The target is large ribosomal subunit protein uL30 from Halobacterium salinarum.

Target sequence: MQALVQVRGPVDMSRDIQDTLEMLNIHSVNHCALVPETDTYSGMVAKVNDYVAFGEPSEAVLTDLIESRGEPASGAGDVDDAWVAEHTEYDDVADLAGALLAEETTLSDAGLAPVIRLHPPRGGHDGIKTPASDGGQLGKHTTEEIDHLLTDMR

Starting nanobody, numbered sequentially along the chain: DVQLVESGGGLVQPGGSLRLSCAASGFTDDDFPEGWFRQAPGKEREFIGAIFWSDGDEWYAYSEKGRFTISRDNSKNTLYLQMNSLRPEDTAVYYCAALAPNPEFDYWKLYWGQGTLVTVSS

Folding the sequences together gives this model.
């Protein structure tokens, strides 16, 4: 499972790319979707690679992200250990995060909003027109790199 | 050849309901999202919602949450849009879309139907 974060805004973005992001369930800059690690998703993500950061987060970082930014699909209340135990088949947020990473469930199937709305990154982004491999913020991230980004956007 | 064909548009009164259909054919994979967009006169095309074929997960633009429902009949290869509590501002051409691999080339493309007109007027 990979976190997919839109890091560039719509300025100078073609309509085709904007529509593609909508079809990937990403509706705004700083939105984070959780996507499966399949050849299909790799192909779709490649189309929008110049506008997103993606990578597999650690369970600890995903747990913290869900606790700080996760929302019930109903829109009411906060997602914490008590909420997860009451509304899902999981015991706590860490258990839910582990299941999401294993692709045993999705945010939607667990009753959460399917997109996580992140805070703008504290300290700003690395270069938003340069891939992570060259010191920027675009494209594939290692677990350490995506964990750092998500922690700054928590 | 890949085709998306919308149907079910027409004239409806405010507060009414309408169900749109999109027949899909020619796709070589079944593991990709399909969705609905609309374009009101003089406006840019806007997203309504989408569904993923393989798991049935669905998502919507925030502005349409609660009035519109997307569903799919995989046995008929048909995508639906159920629209309830229609308002005059819902008047638009409604387009079906699919984000899928191009069968001739190794890249992903948004495929579009021709659109179906929905007019909401007393």
């Amino acid at each position: 499972m990979q976190a997919l974060v839109q890091v560039r805004g719509p300025v100078d973005m073609s309509r085709d790319i904007q529509d593609t992001l909508e079809m990937l369930n990403i509706h705004s800059v700083n939105h984070c979707a959780l996507v499966p690690e399949t050849d299909t998703y790799s192909g779709m993500v490649a189309k929008v690679n110049d506008y997103v950061a993606f990578g597999e987060p650690s369970e600890a970082v995903l747990t913290d992200l869900i606790e700080s930014r996760g929302e019930p699909a109903s829109g009411a209340g906060d997602v914490d250990d008590a909420w997860v135990a009451e509304h899902t088949e999981y015991d706590d947020v860490a258990d839910l995060a582990g299941a999401l990473l294993a692709e045993e469930t999705t945010l939607s199937d667990a009753g959460l909003a399917p997109v996580i709305r992140l805070h703008p990154p504290r300290g700003g982004h690395d270069g938003i027109k340069t891939p992570a491999s060259d010191g920027g913020q675009l494209g594939k991230h290692t677990t350490e790199e995506i964990d750092h980004l998500l922690t700054d956007m928590r | 050849d890949v085709q998306l064909v919308e149907s079910g548009g027409g004239l409806v009164q405010p507060g009414g309901s309408l169900r749109l259909s999109c027949a899909a054919s020619g796709f070589t994979d079944d593991d990709f999202p399909e969705g609905w967009f609309r374009q009101a006169p003089g406006k840019e095309r806007e997203f309504i919602g989408a569904i993923f074929w393989s798991d049935g997960d669905e998502w919507y633009a925030y502005s349409e949450k609660g009035r519109f429902t997307i569903s799919r009949d995989n046995s008929k290869n048909t995508l639906y849009l159920q629209m309830n509590s229609l308002r005059p501002e819902d008047t638009a051409v409604y387009y079906c879309a699919a984000l899928a691999p191009n069968p001739e080339f190794d890249y992903w493309k948004l495929y579009w139907g021709q659109g179906t007109l929905v007019t909401v007027s007393s």

All structures and effects on binding here are computed predictions, not measurements.

The first step is D31N/E34W/F52W/D57S. Predicted outcome: a probable loss of affinity. In the binder's CDR1 loop, Asp31 hydrogen-bonds to target Thr40, and in CDR2, Phe52 rests against target Tyr41. Their replacements keep neither contact, the pose shifts, and binder Pro33 and Leu99 leave target Met44. New polar contacts elsewhere apparently fail to compensate, so the starting design remains the incumbent.

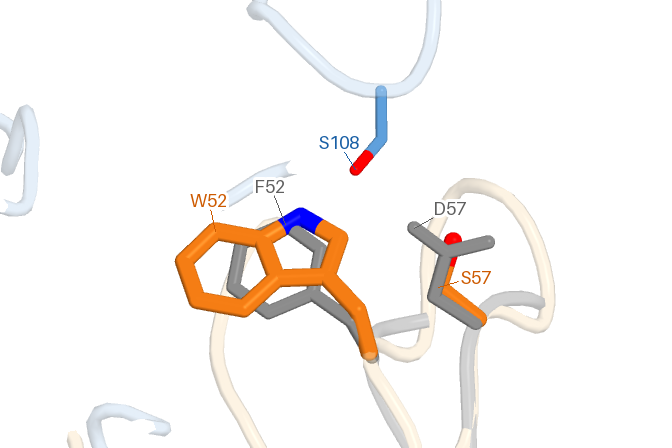
D57S and F52W near target Ser108, with the old binder laid onto the new pose, old side chains gray, new ones orange and target residues blue. These views use one predicted model apiece and draw its polar contacts as dashes; the text goes by what most predictions agree on, which may be fewer bonds.

The F52I/W59Q/L99N variant is predicted to be a far weaker binder than the incumbent. No reliable pose emerges. Binder Trp59 had covered target Met23 and Asn25, while Leu99 in CDR3 lay against target Thr20, Met23 and Met44. Polar amides plausibly suit this methionine-rich surface poorly.

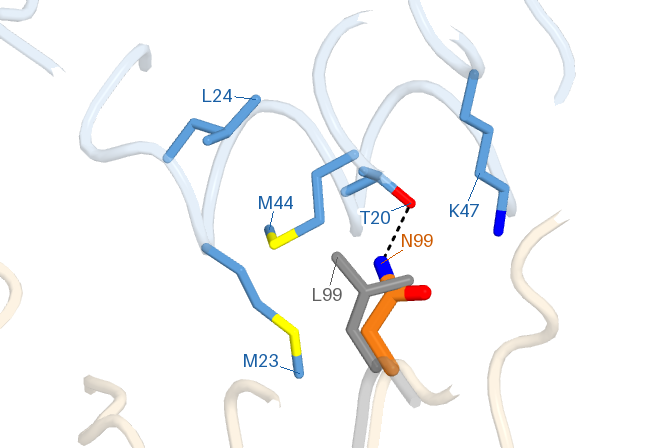
L99N with target Thr20, Met23, Leu24, Met44 and Lys47.

For E34L/F52L/W108Y, the computed call is about the same. Binder Leu52 still reaches target Tyr41, and Tyr108 keeps tryptophan's packing on target Thr40, Gly43 and Met44, so smaller side chains seem adequate. Target Thr40 gains a hydrogen bond from the tyrosine but loses the one from binder Asp31.

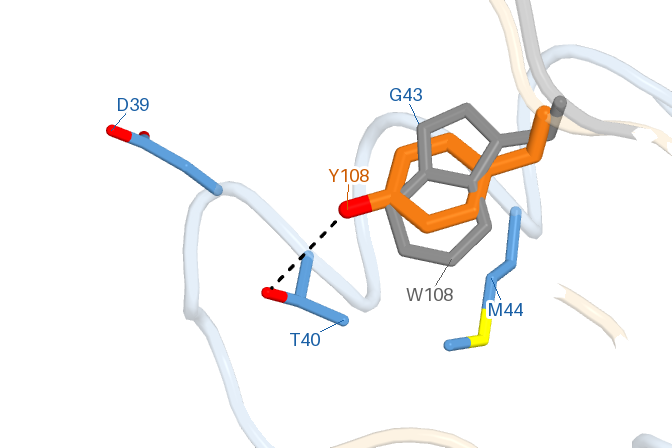
W108Y with target Asp39, Thr40, Gly43 and Met44.

In modelled binding, A50Y/A97V/W108V/L110H falls far short of the incumbent. The binder cannot be placed with confidence. Both alanines had grazed target Met23, and binder Leu110 had touched target Asp19 and Met23. Crowding there, or losing the ring at binder position 108, could be responsible.

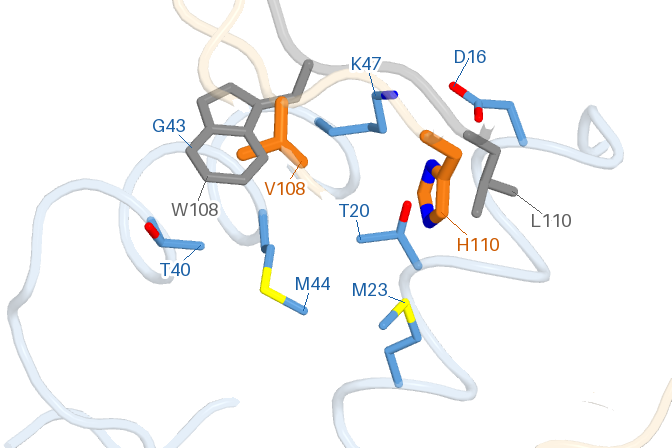
W108V and L110H with target Asp16, Thr20, Met23, Thr40 and Met44.

F32A/P33N/F52L/D57E is predicted to weaken binding. Unlike proline, binder Asn33 hydrogen-bonds to target Tyr41 and the Met23 backbone, and binder Glu57 bonds to target Thr106. However, binder Asp31 leaves target Thr40, and binder Trp59 loses its bond to the target Glu22 backbone. These losses may outweigh the gains.

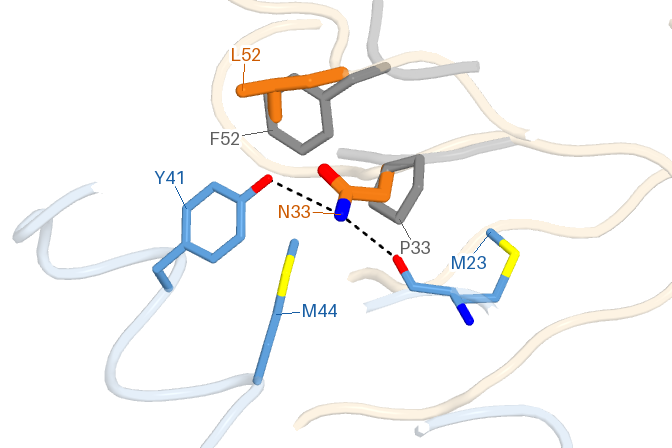
P33N and F52L with target Met23, Tyr41 and Met44.

Against the target, D30S/F52L/D57E/W108Y is expected to perform on par with the incumbent. Binder Tyr108 again preserves the ring's packing, now bonding to the backbone of target Thr40. Binder Asp29 replaces Asp31 as a partner for that threonine, suggesting an even exchange.

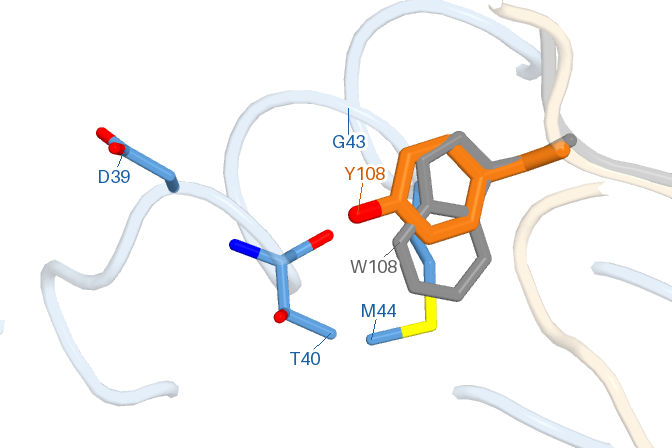
W108Y beside target Asp39, Thr40, Gly43 and Met44.

Next comes D31E/W53P/W108F. Predicted outcome: essentially no change in affinity. Binder Glu31 keeps the bond to target Thr40, and binder position 53 has no stable contact either way. Binder Phe108 covers the same residues as tryptophan, suggesting that the ring matters more than its polar group.

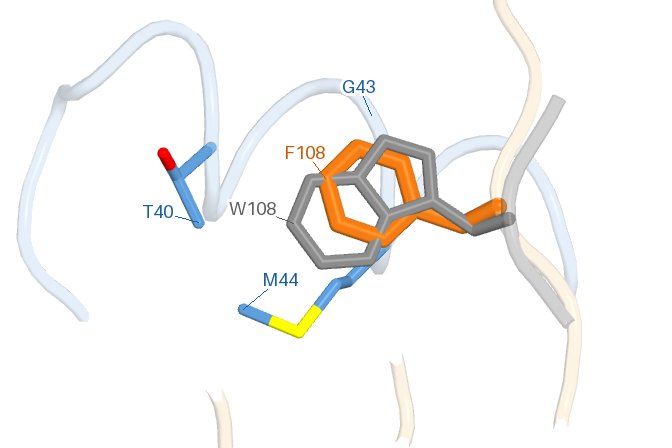
W108F with target Thr40, Gly43 and Met44.

The D31Q/P33L/G35H/A97W variant is modelled as a much weaker binder than the incumbent. Its placement is uncertain. Binder Gly35 and Ala97 had only brushed target Met23, and there may be no room for rings in place of such small residues.

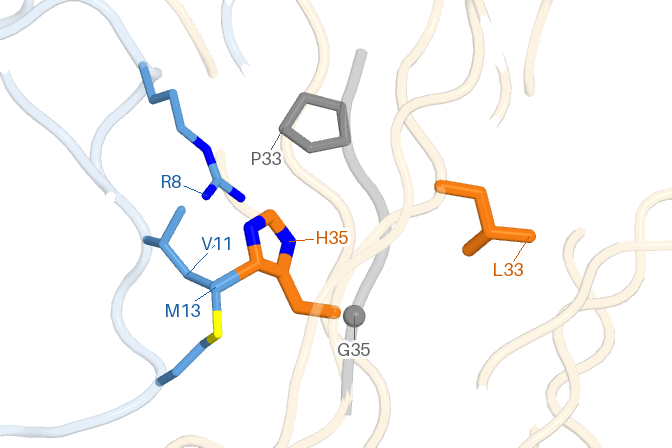
G35H and P33L with target Arg8, Val11 and Met13, the old binder overlaid on the new pose.

For P33N/F52L/W108F, the computed call is better, making it the new incumbent. Binder Asn33 retains proline's contact with target Met44 and adds hydrogen bonds to target Tyr41 and the Met23 backbone. Binder Leu52 and Phe108 preserve their predecessors' packing, while Leu99 gains target Leu24. The new bonds may help, but P33N/F52L also appeared in a losing step, so the accompanying substitutions matter.

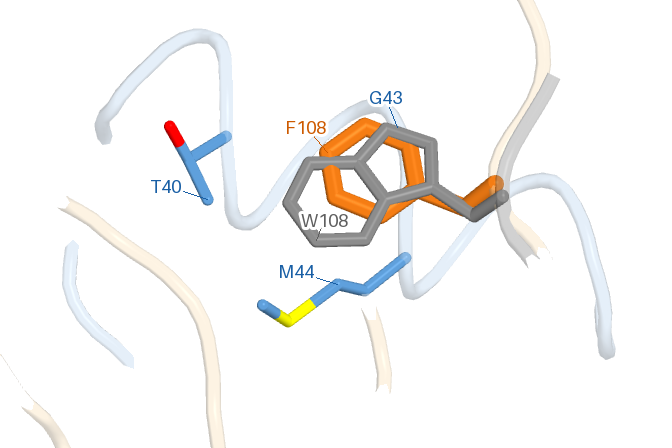
W108F beside target Thr40, Gly43 and Met44.

Predicted binding of S54A/D57E parallels the incumbent's. Binder position 54 has no lasting contact before or after. Binder Asp57 already bonds to target Thr106, and glutamate does likewise with the same charge. The substitutions are not kept.

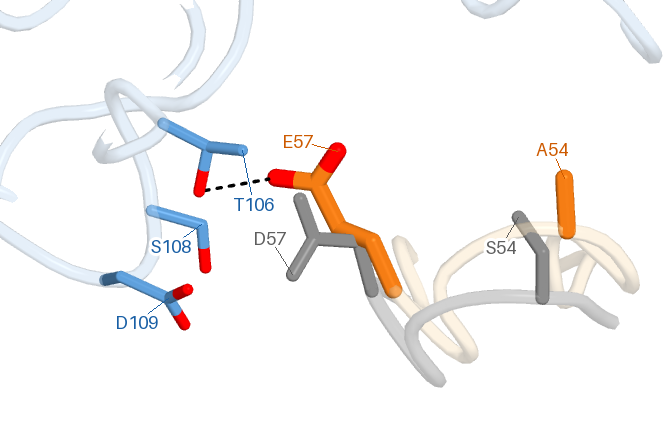
D57E and S54A with target Thr106, Ser108 and Asp109.

A98I/L99V is expected to weaken binding greatly. No dependable pose remains. Binder Leu99 had spanned target Thr20, Met23, Leu24 and Met44. The shorter valine may not reach across this patch, and isoleucine may crowd the neighbouring position.

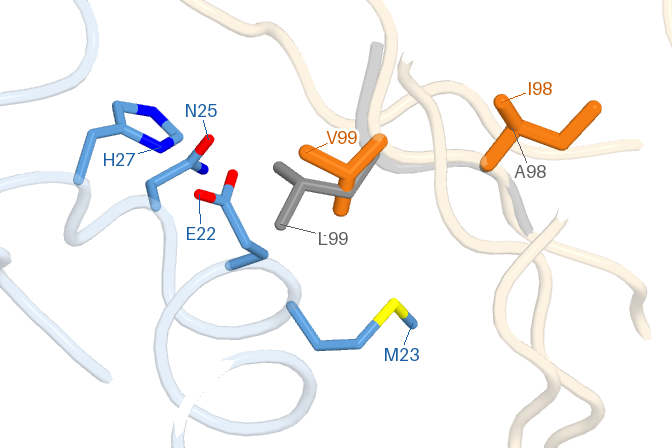
L99V and A98I with target Glu22, Met23, Asn25 and His27, the old binder overlaid on the new pose.

Against the target, D31T/G35L/D57Y/W59Q is predicted to perform far worse than the incumbent. The new contacts are too uncertain to read. Glutamine removes the broad ring that lay on target Met23, Asn25 and Pro114, and binder Gly35 again gains bulk. Either is a plausible cause.

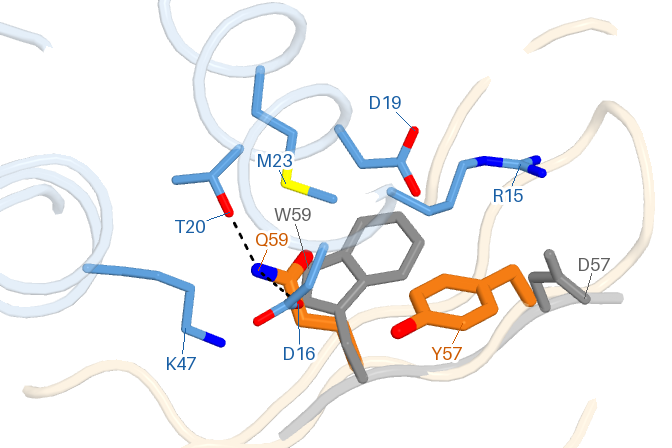
W59Q and D57Y with target Arg15, Asp16, Asp19 and Met23, the old binder overlaid on the new pose.

The following step is W53I/Y107E. Predicted outcome: a slight gain of affinity, and a new incumbent. Neither position holds a steady contact with the target, before or after. Binder Asp57 gains a hydrogen bond to target Ser108, but the contacts offer no direct explanation.

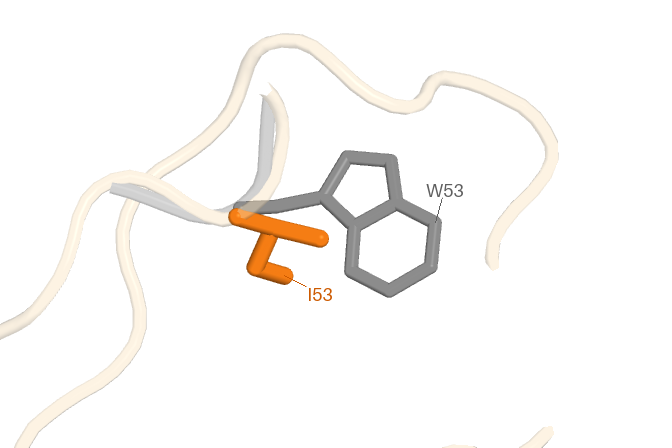
W53I, with no target residue close enough to draw.

The N33W/A50L/W59Y variant is computed to be a far weaker binder than the incumbent. It finds no convincing pose. Tryptophan probably cannot reproduce the hydrogen bonds of binder Asn33, leucine adds bulk near target Met23, and tyrosine may cover less surface than binder Trp59.

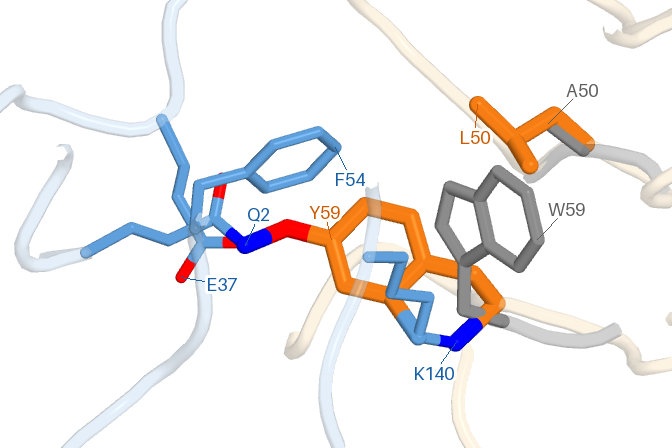
W59Y and A50L with target Gln2, Glu37, Phe54 and Lys140, the old binder overlaid on the new pose.

For D31E/F32A/G56N/D57E, the predicted call is better, and it becomes the incumbent. Binder Glu31 and Ala32 only skim the target, Asn56 makes no stable contact, and Glu57 lies against target Ser108, still near the like charge of target Asp109. Binder Ser54 gains target Pro36, but Leu52 leaves target Tyr41 and binder Trp59 loses its bond to target Glu22. These contacts do not clearly explain the gain. F32A/D57E was also part of an earlier loss, another sign that context matters.

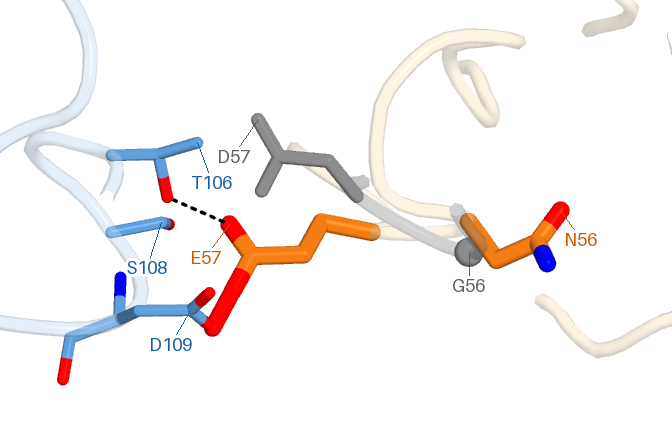
D57E and G56N with target Thr106, Ser108 and Asp109.

In modelled binding, E31W/E34F/S54I/F108T underperforms the incumbent by a wide margin. Binder Thr108 bonds to the target Met44 backbone but gives up the ring's packing on target Thr40 and Gly43. Binder Ile54 loses serine's contacts, and Asn33 loses its hold on target Tyr41 and Met44. New packing by binder Trp31 seems insufficient compensation.

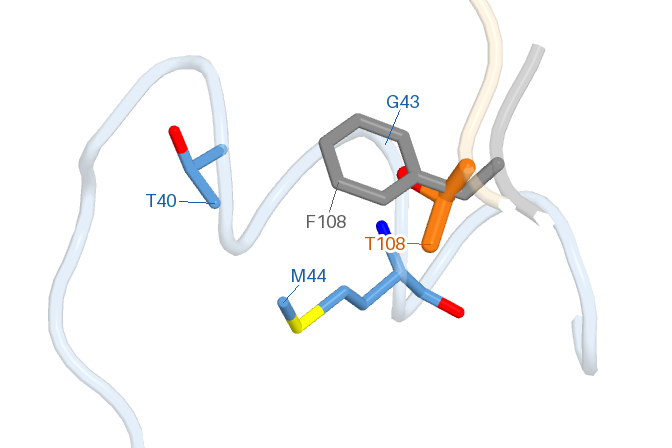
F108T with target Thr40, Gly43 and Met44.

E34L/S54L probably weakens predicted binding. Binder Leu34 only grazes target Met23, as glutamate did, and binder Leu54 keeps serine's contacts with target Pro36 and Tyr41. Binder Leu52 and Ile53 also settle against that tyrosine, while Asn33 loses its bond to it. Added packing may not repay that loss and the lost contacts with target Pro114 and Val115.

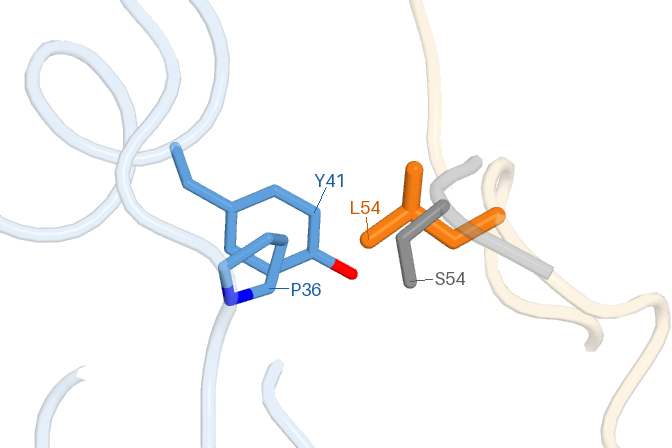
S54L with target Pro36 and Tyr41.

Against the target, I53F/S54I/L110Y is expected to perform much worse than the incumbent. No trustworthy pose results. Binder Leu110 had rested on target Asp19, where tyrosine may be too large, and the bulkier CDR2 residues may crowd target Tyr41.

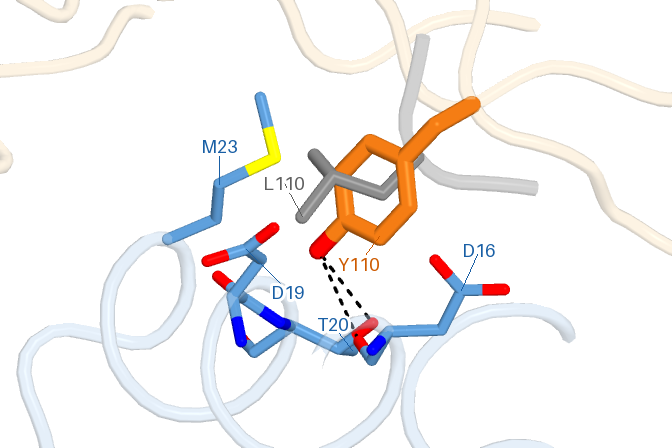
L110Y with target Asp16, Asp19, Thr20 and Met23.

The best design overall carries P33N/F52L/W108F, W53I/Y107E and D31E/F32A/G56N/D57E. It is predicted to bind far better than the start, with a confidently modelled interface.

Final sequence: DVQLVESGGGLVQPGGSLRLSCAASGFTDDEANEGWFRQAPGKEREFIGAILISDNEEWYAYSEKGRFTISRDNSKNTLYLQMNSLRPEDTAVYYCAALAPNPEFDEFKLYWGQGTLVTVSS

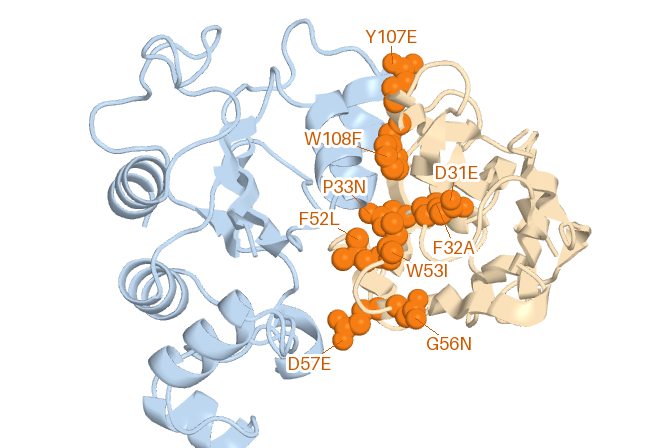
The final complex, with the target pale blue, the binder pale orange and side chains that differ from the start as orange spheres.

The predictions favor hydrophobic cover for the target's helical surface around Met23 and Met44: leucine at binder position 99 and an aromatic ring at 108, where phenylalanine suffices. Alongside, binder Asn33 supplies hydrogen bonds to target Tyr41 and the Met23 backbone, while binder Trp59 spreads over target Asn25, His27 and Pro114.

The framework also carries the interface, although no step tests it. Binder Glu44 and Arg45 form salt bridges with target Arg15 and Asp19 respectively, and binder Phe37, Phe47, Tyr62 and Trp112 add aromatic packing.

On the binder, the predictions disfavor enlarging Gly35, Ala50, Ala97 or Ala98, replacing Trp59, Leu99 or Leu110, removing the ring at 108, and placing a bulky hydrophobic residue at 54. Because every step combines substitutions, each of these preferences is an inference rather than an isolated effect.